# Design review: a minibinder for a Nitrospirota gamma-glutamylcyclotransferase

The target is a gamma-glutamylcyclotransferase from Nitrospirota, or possibly one domain of it. The site is a patch of strand and loop residues, approached by a helical, 74-residue binder. All structures and binding outcomes here are computed, not measured.

Target sequence: MKFFLYADNLNPTQLKRRAPEHKFLYLATLADHTIKFCRWSSQWRCGLASIVPSPGEKVWGGVFELTDEDVKILDEFEQDVPQGAYRHVQVTVVTESGEKELVTTYAAAPIGKFKPKDHYLDWVMKGLKQWNLPQEAIDQWQLYRPS

Starting binder: QLYRGSPEENRRDLARVRAWAKKNGLKFKSGTFDPKNPEDVALVAAEFARLVRSGKADESSFKAIDAVQRLAAN

Backbone model:
Amino acid sequence: MKFFLYADNLNPTQLKRRAPEHKFLYLATLADHTIKFCRWSSQWRCGLASIVPSPGEKVWGGVFELTDEDVKILDEFEQDVPQGAYRHVQVTVVTESGEKELVTTYAAAPIGKFKPKDHYLDWVMKGLKQWNLPQEAIDQWQLYRPS
Amino acid sequence: QLYRGSPEENRRDLARVRAWAKKNGLKFKSGTFDPKNPEDVALVAAEFARLVRSGKADESSFKAIDAVQRLAAN
């Protein structure tokens, strides 16, 4: 099953634990979406990222082939809390070659407006670097840092 | 399913959120917190965020926001 991952699940340590048989396929963008920190994590003590609709904006990520067991482990872990706040949604992403692909991703219910912390963003940043996401994606995530 | 937990776990989560909301003086249009009402969920999340910003969030606050998120995931 093809999954679009865009935040802390890109972190190689986390991804190996939560999807041990994952295979990276390609980089992609999700059009007309942005990142909001609309979910609280009591483990991280901060807001965690979700995609939300936003015309004219885009979210960079990676598309991965996940086994059924990988998906089961990911779903049980919940990206950032034991509570299961994320759900599967189907999205169309655009590959670097401009091709459109229908894939699955995680999105949280937008229950509130929280703030990320630097150590959560550092964790995400390791994933962006692992999969060679472009400087545009790195710059976008740096804008979320609390000042 | 509407909720991730068992019916008993979901009832416990709902009771936790309602007790916390009452303790913090939150008012809901239907008289009590409804996890399927986005306005009710937003009121709880906003009060939680306020307590975090002021340094007044306690263990019951963290348990309440976790319960809201489990209930709202469905």

At the start, the binder's second and third helices lie against target Trp40, Ile111 and Phe114, with further contacts to target Ser42 and Arg45. Each candidate makes its substitutions in the running best binder, initially this one.

Candidate 1. The I65L and Q69Y changes seem to hurt predicted binding badly. Binder Ile65, on helix 3, rests on target Trp40 and Phe114, while Gln69 hydrogen-bonds to the target's Trp40 backbone. The variant has no reliable pose. Tyrosine may be too bulky to replace that amide, but either substitution could be responsible.

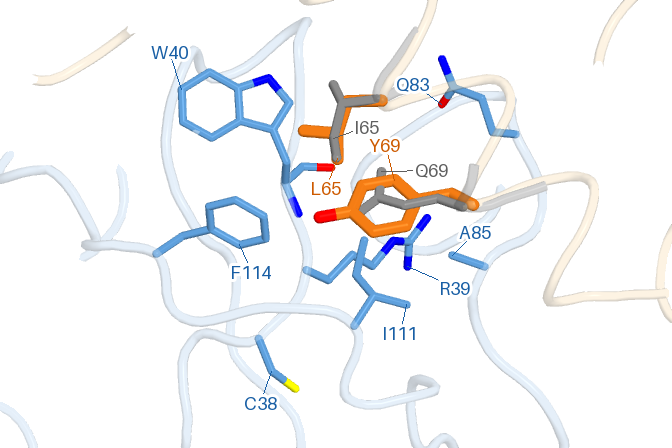
Q69Y and I65L overlaid on the earlier pose near target Trp40, Ile111 and Phe114, with old side chains gray, new ones orange and target residues blue. Only one of the repeated predictions is pictured each time, with dashes for its possible hydrogen bonds; the text goes by what most predictions agree on, which may be fewer bonds.

Candidate 2. The A49L, F62Y variant is predicted to associate less readily than the running best. On helix 2, Leu49 keeps alanine's contact with target Phe114. On helix 3, Tyr62 still meets target Trp40 but trades packing against target Arg45 for a hydrogen bond. That polar exchange may be unfavorable, or leucine may crowd its spot.

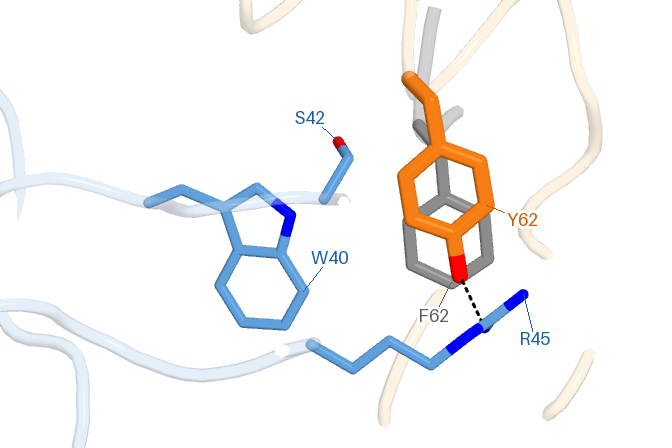
F62Y with target Trp40, Ser42 and Arg45.

Candidate 3. I65L with R70Q appears highly detrimental to predicted binding, and the model cannot place the binder reliably. Binder Arg70, on helix 3, has no steady target contact to lose. Suspicion falls on I65L, shared with candidate 1: the target's aromatic rings may suit isoleucine's particular branching.

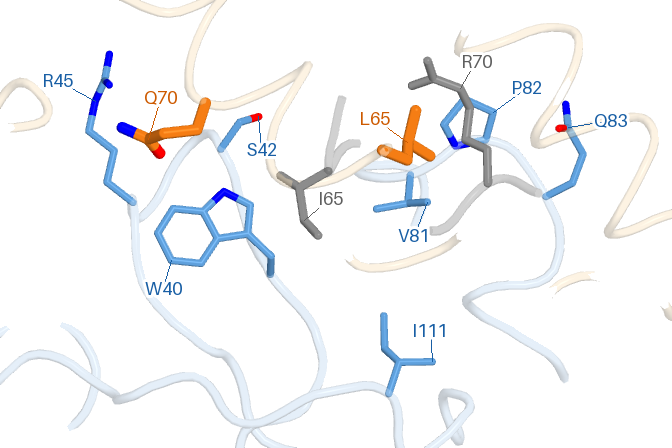
I65L and R70Q with target Trp40, Pro82 and Ile111.

Candidate 4. F62K and K63R seem to hurt modelled binding. Binder Lys62 replaces a ring packed against target Trp40 and Arg45 with a positive charge near that arginine, probably a repulsive one. Position 63 stays clear of the target. Binder Asp66 loses its hydrogen bond to target Ser42, and new contacts with target Val81 and Gly84 do not compensate.

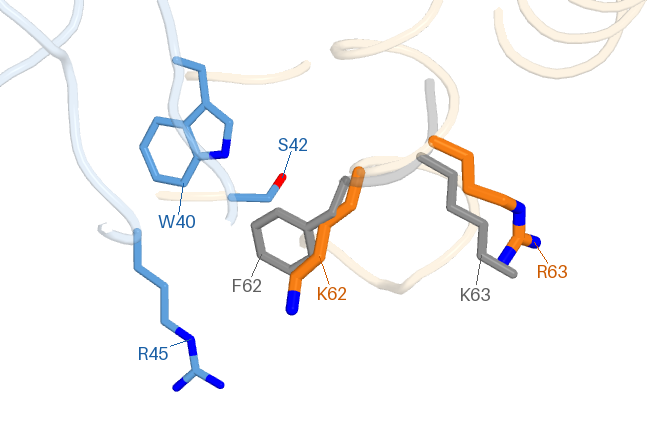
F62K and K63R with target Trp40, Ser42 and Arg45.

Candidate 5. With A45V and Q69L, the binder is expected to associate far less readily, and its pose is uncertain. Binder Ala45, on helix 2, sits against target Ile111, where valine may lack room. Leucine at 69 cannot supply glutamine's side-chain hydrogen bond to the target backbone.

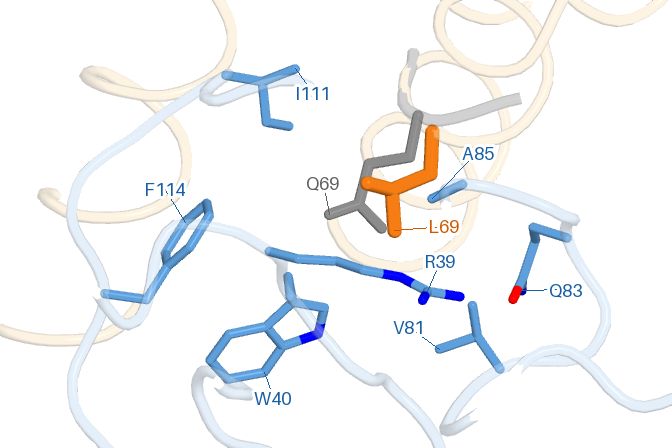
Q69L overlaid on the earlier pose near target Arg39, Trp40 and Ile111.

Candidate 6. F48M with D66N appears very damaging to predicted binding, leaving no dependable pose. Methionine replaces the helix 2 ring that lies against target Trp40 and Phe114. Asparagine removes the charge from the helix 3 hydrogen bond to target Ser42. Either loss could matter.

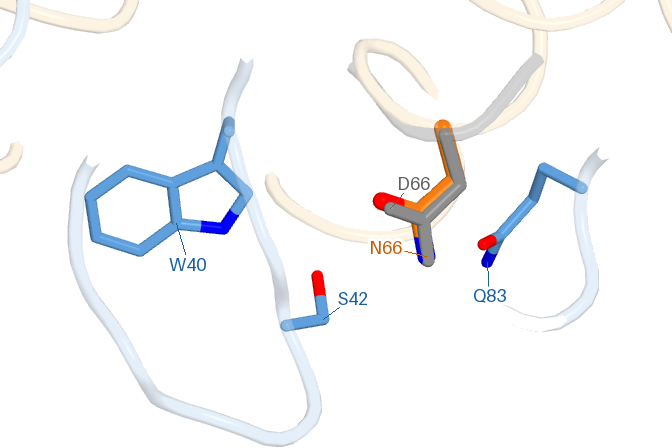
D66N overlaid on the earlier pose near target Trp40, Ser42 and Gln83.

Candidate 7. G5M and S54E seem to help predicted binding. Neither binder position, in the N-terminal loop and helix 2 respectively, steadily touches the target before or after. Binder Ala73 gains a backbone hydrogen bond to target Arg87, but the contacts do not explain how. Both substitutions enter the running best.

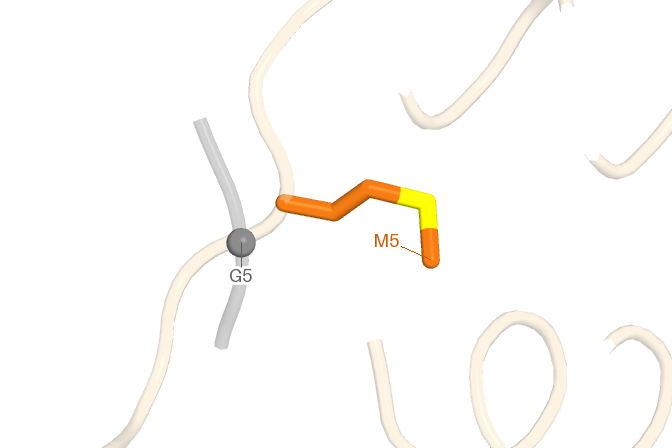
G5M, with no target residue close enough to draw.

Candidate 8. The R53D, N74Q variant is predicted to associate far more readily than the running best. Binder Arg53, on helix 2, has no steady partner, whereas Asp53 packs against target Lys115 and forms a salt bridge with it. This charge match is the likeliest cause, though it is not tested alone. At the binder's C-terminus, Gln74 drops asparagine's faint contact with target Arg87, and Ala73 loses its hydrogen bond. Binder Ala45 now reaches target Phe114, and Gln69 and Arg70 reach target Pro82. Both substitutions are carried forward.

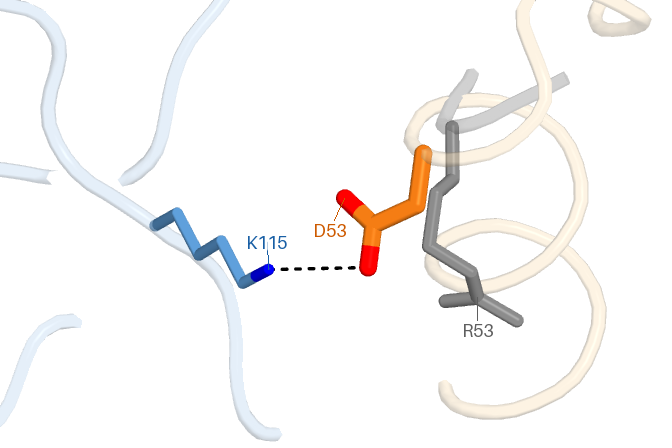
R53D with target Lys115.

Candidate 9. F48V with F62V appears strongly detrimental to modelled binding. Both binder phenylalanines lie on target Trp40, and neither valine does: Val48 has no steady contact, and Val62 only grazes target Ser42. Valine is probably too short to replace these rings.

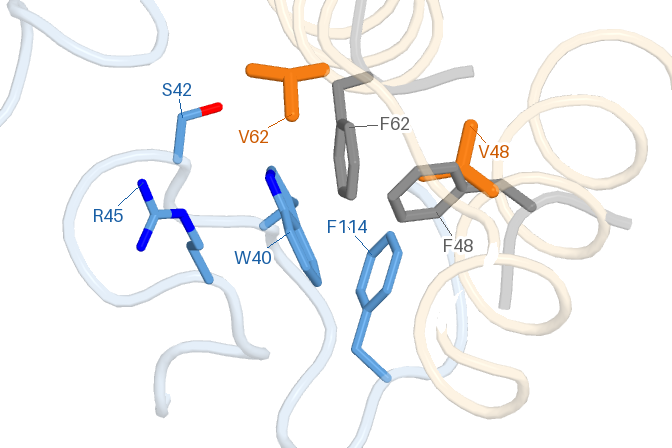
F62V and F48V with target Trp40, Ser42, Arg45 and Phe114.

Candidate 10. V41E and Q69Y seem to hurt predicted binding severely, and no trustworthy pose emerges. Glutamate puts a charge where binder Val41, on helix 2, meets hydrophobic target Ile111. Tyrosine displaces a glutamine that by now hydrogen-bonds to the backbone at both target Trp40 and Pro82. Both are plausible liabilities.

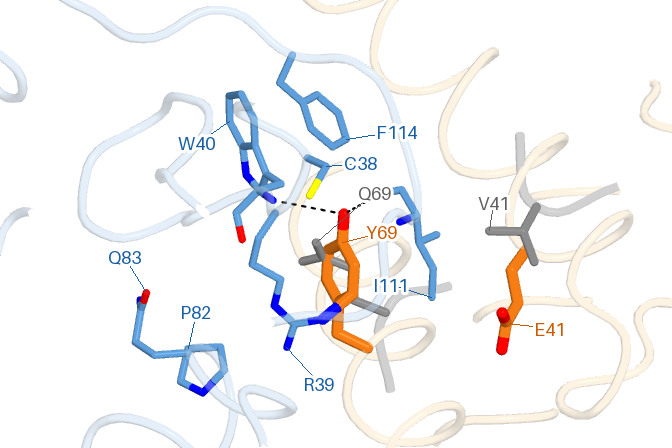
Q69Y and V41E with target Trp40, Pro82 and Ile111.

Candidate 11. The Q1L, L2I variant is expected to associate about as readily as the running best, which stays unchanged. Binder Leu1 loses glutamine's backbone hydrogen bond to target Gln79, while Ile2 packs against target Arg87 as leucine does. This end of the loop seems tolerant.

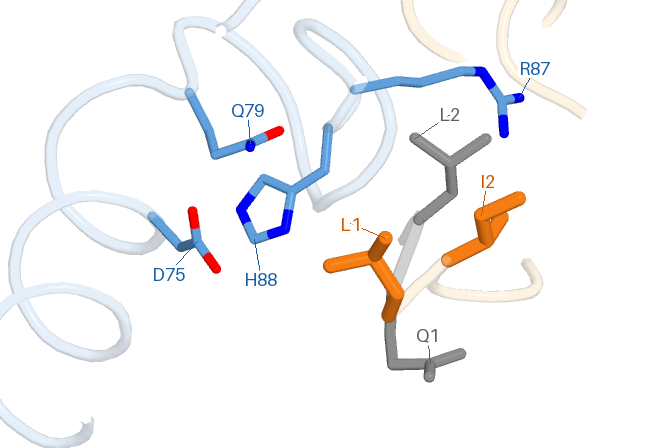
L2I and Q1L with target Gln79 and Arg87.

Candidate 12. F48L with F62W appears highly unfavorable for predicted binding. Binder Trp62 keeps a ring on target Trp40 and also reaches target Arg45, but Leu48 loses phenylalanine's contacts with target Trp40 and Phe114. Binder Gln69 also stops packing against target Pro82. Hydrophobicity alone seems insufficient at 48.

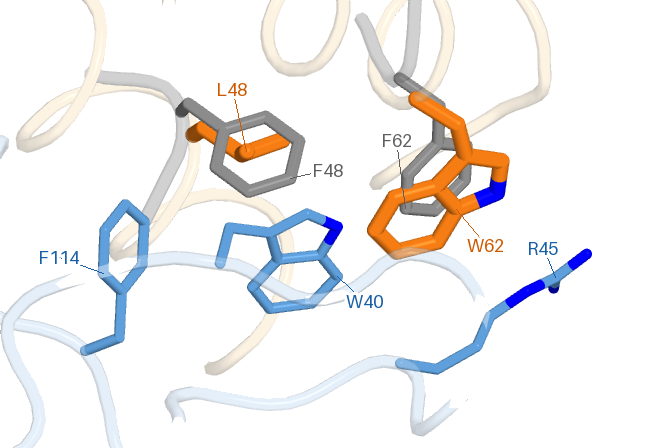
F62W and F48L with target Trp40, Arg45 and Phe114.

Candidate 13. V52I and D66Y seem to hurt modelled binding greatly, and the binder's placement becomes uncertain. Isoleucine enlarges a helix 2 side chain already touching target Trp40. Tyrosine replaces the small acid that bonds to target Ser42 and rests on target Pro82. Crowding is possible at either spot.

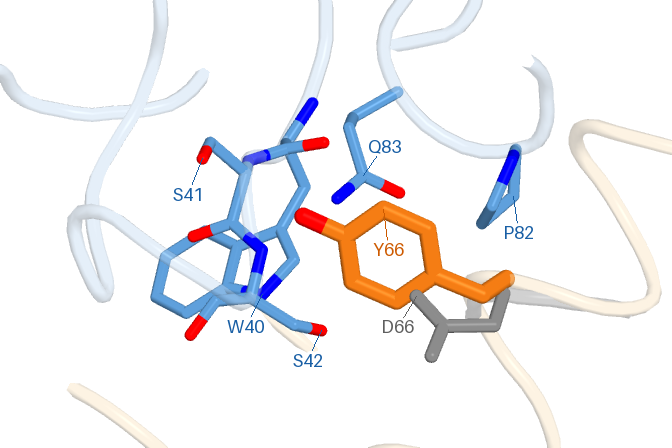
D66Y overlaid on the earlier pose near target Trp40, Ser42 and Pro82.

Candidate 14. With F48V and D66S, predicted association is far weaker than for the running best. Binder Ser66 preserves the hydrogen bond to target Ser42 but not the packing against target Pro82. Val48 leaves target Trp40 and only brushes target Phe114. A new salt bridge from binder Glu59 to target Arg45 does not offset these losses.

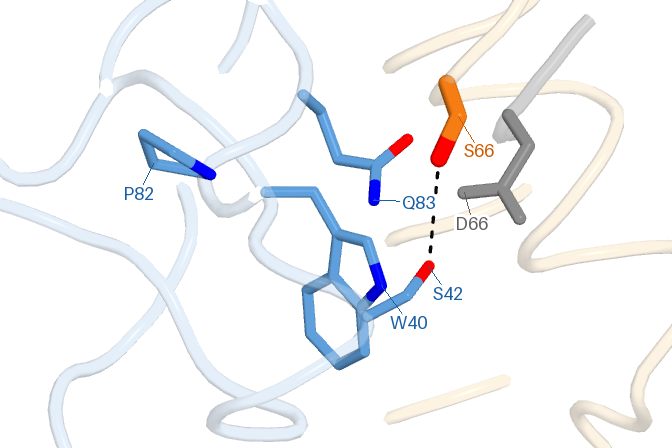
D66S with target Trp40, Ser42 and Pro82.

Candidate 15. Q69A with A72R appears very detrimental to predicted binding. Binder Ala69 gives up glutamine's hydrogen bonds and close packing, leaving only glancing contacts. Further along helix 3, Arg72 packs against target Ile111, which alanine only skims, and binder Ile65 joins it. The added packing apparently cannot replace the amide.

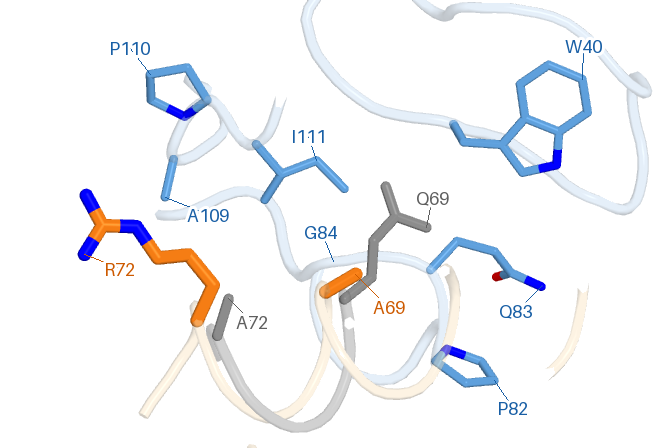
Q69A and A72R with target Trp40, Pro82 and Ile111.

Candidate 16. A45I and F48M seem to hurt predicted binding sharply. Binder Ile45 retains alanine's contacts with target Ile111 and Phe114, but Met48 no longer holds against target Trp40 or Phe114. The salt bridge from binder Glu59 to target Arg45 returns, again without rescue. The missing ring is the likelier cause, though extra bulk at 45 may contribute.

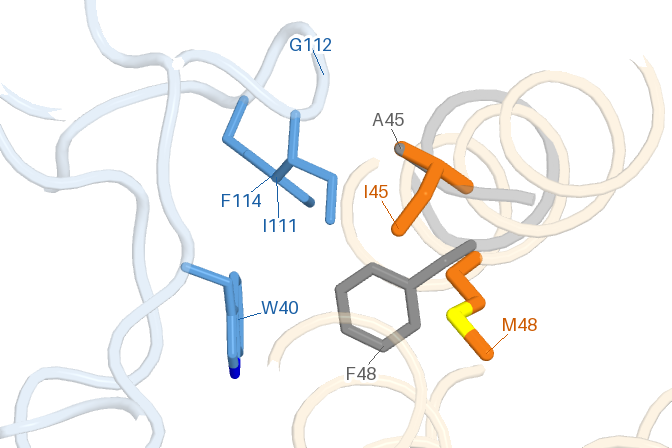
A45I and F48M with target Trp40, Ile111 and Phe114.

Candidate 17. The I65F, V68A variant is predicted to associate far less readily and has no reliable pose. Binder Val68, on helix 3, has only a marginal contact with target Ile111 to lose. Phenylalanine at 65 may fit against target Trp40 and Phe114 less well than isoleucine does.

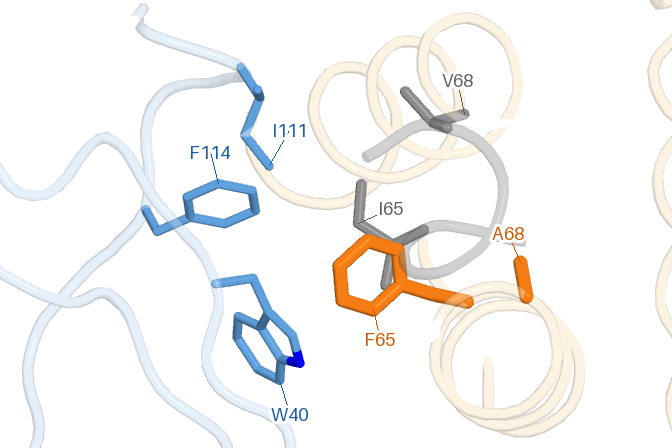
I65F and V68A with target Trp40, Ile111 and Phe114.

The best design overall is candidate 8, carrying G5M, S54E, R53D and N74Q. It is predicted to bind far better than the start, with a confidently modelled interface.

Final binder: QLYRMSPEENRRDLARVRAWAKKNGLKFKSGTFDPKNPEDVALVAAEFARLVDEGKADESSFKAIDAVQRLAAQ

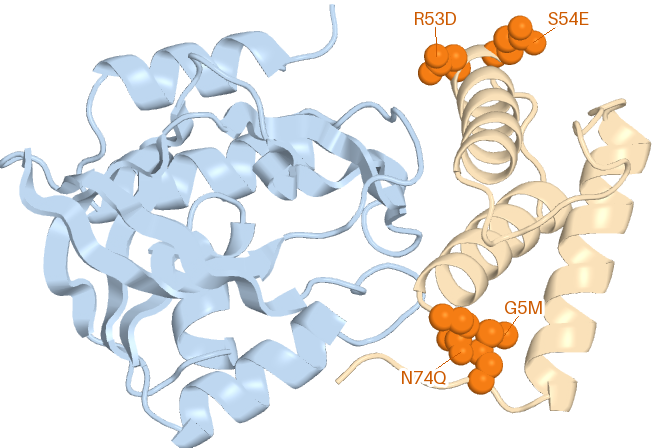
The final complex, with the target pale blue, the binder pale orange and side chains that differ from the start as orange spheres.

The predictions favor a closely fitted hydrophobic face against target Trp40, Ile111 and Phe114. On the binder, that means phenylalanine at 48 and 62, isoleucine at 65, valine at 41 and 52, and alanine at 45 and 49. They also favor glutamine at 69 to bond with the target backbone, aspartate at 66 for target Ser42, and an acid at 53 facing target Lys115.

Substitutions come in pairs throughout, so individual assignments are inferences. The most consistent warnings concern binder Phe48, Ile65, Asp66 and Gln69, where every replacement accompanies a large predicted loss. The models also argue against a positive charge beside target Arg45, and possibly a charge against target Ile111. Predicted gains come from positions with little or no prior target contact, so the favored approach is to preserve the core and add complementary charge at its rim.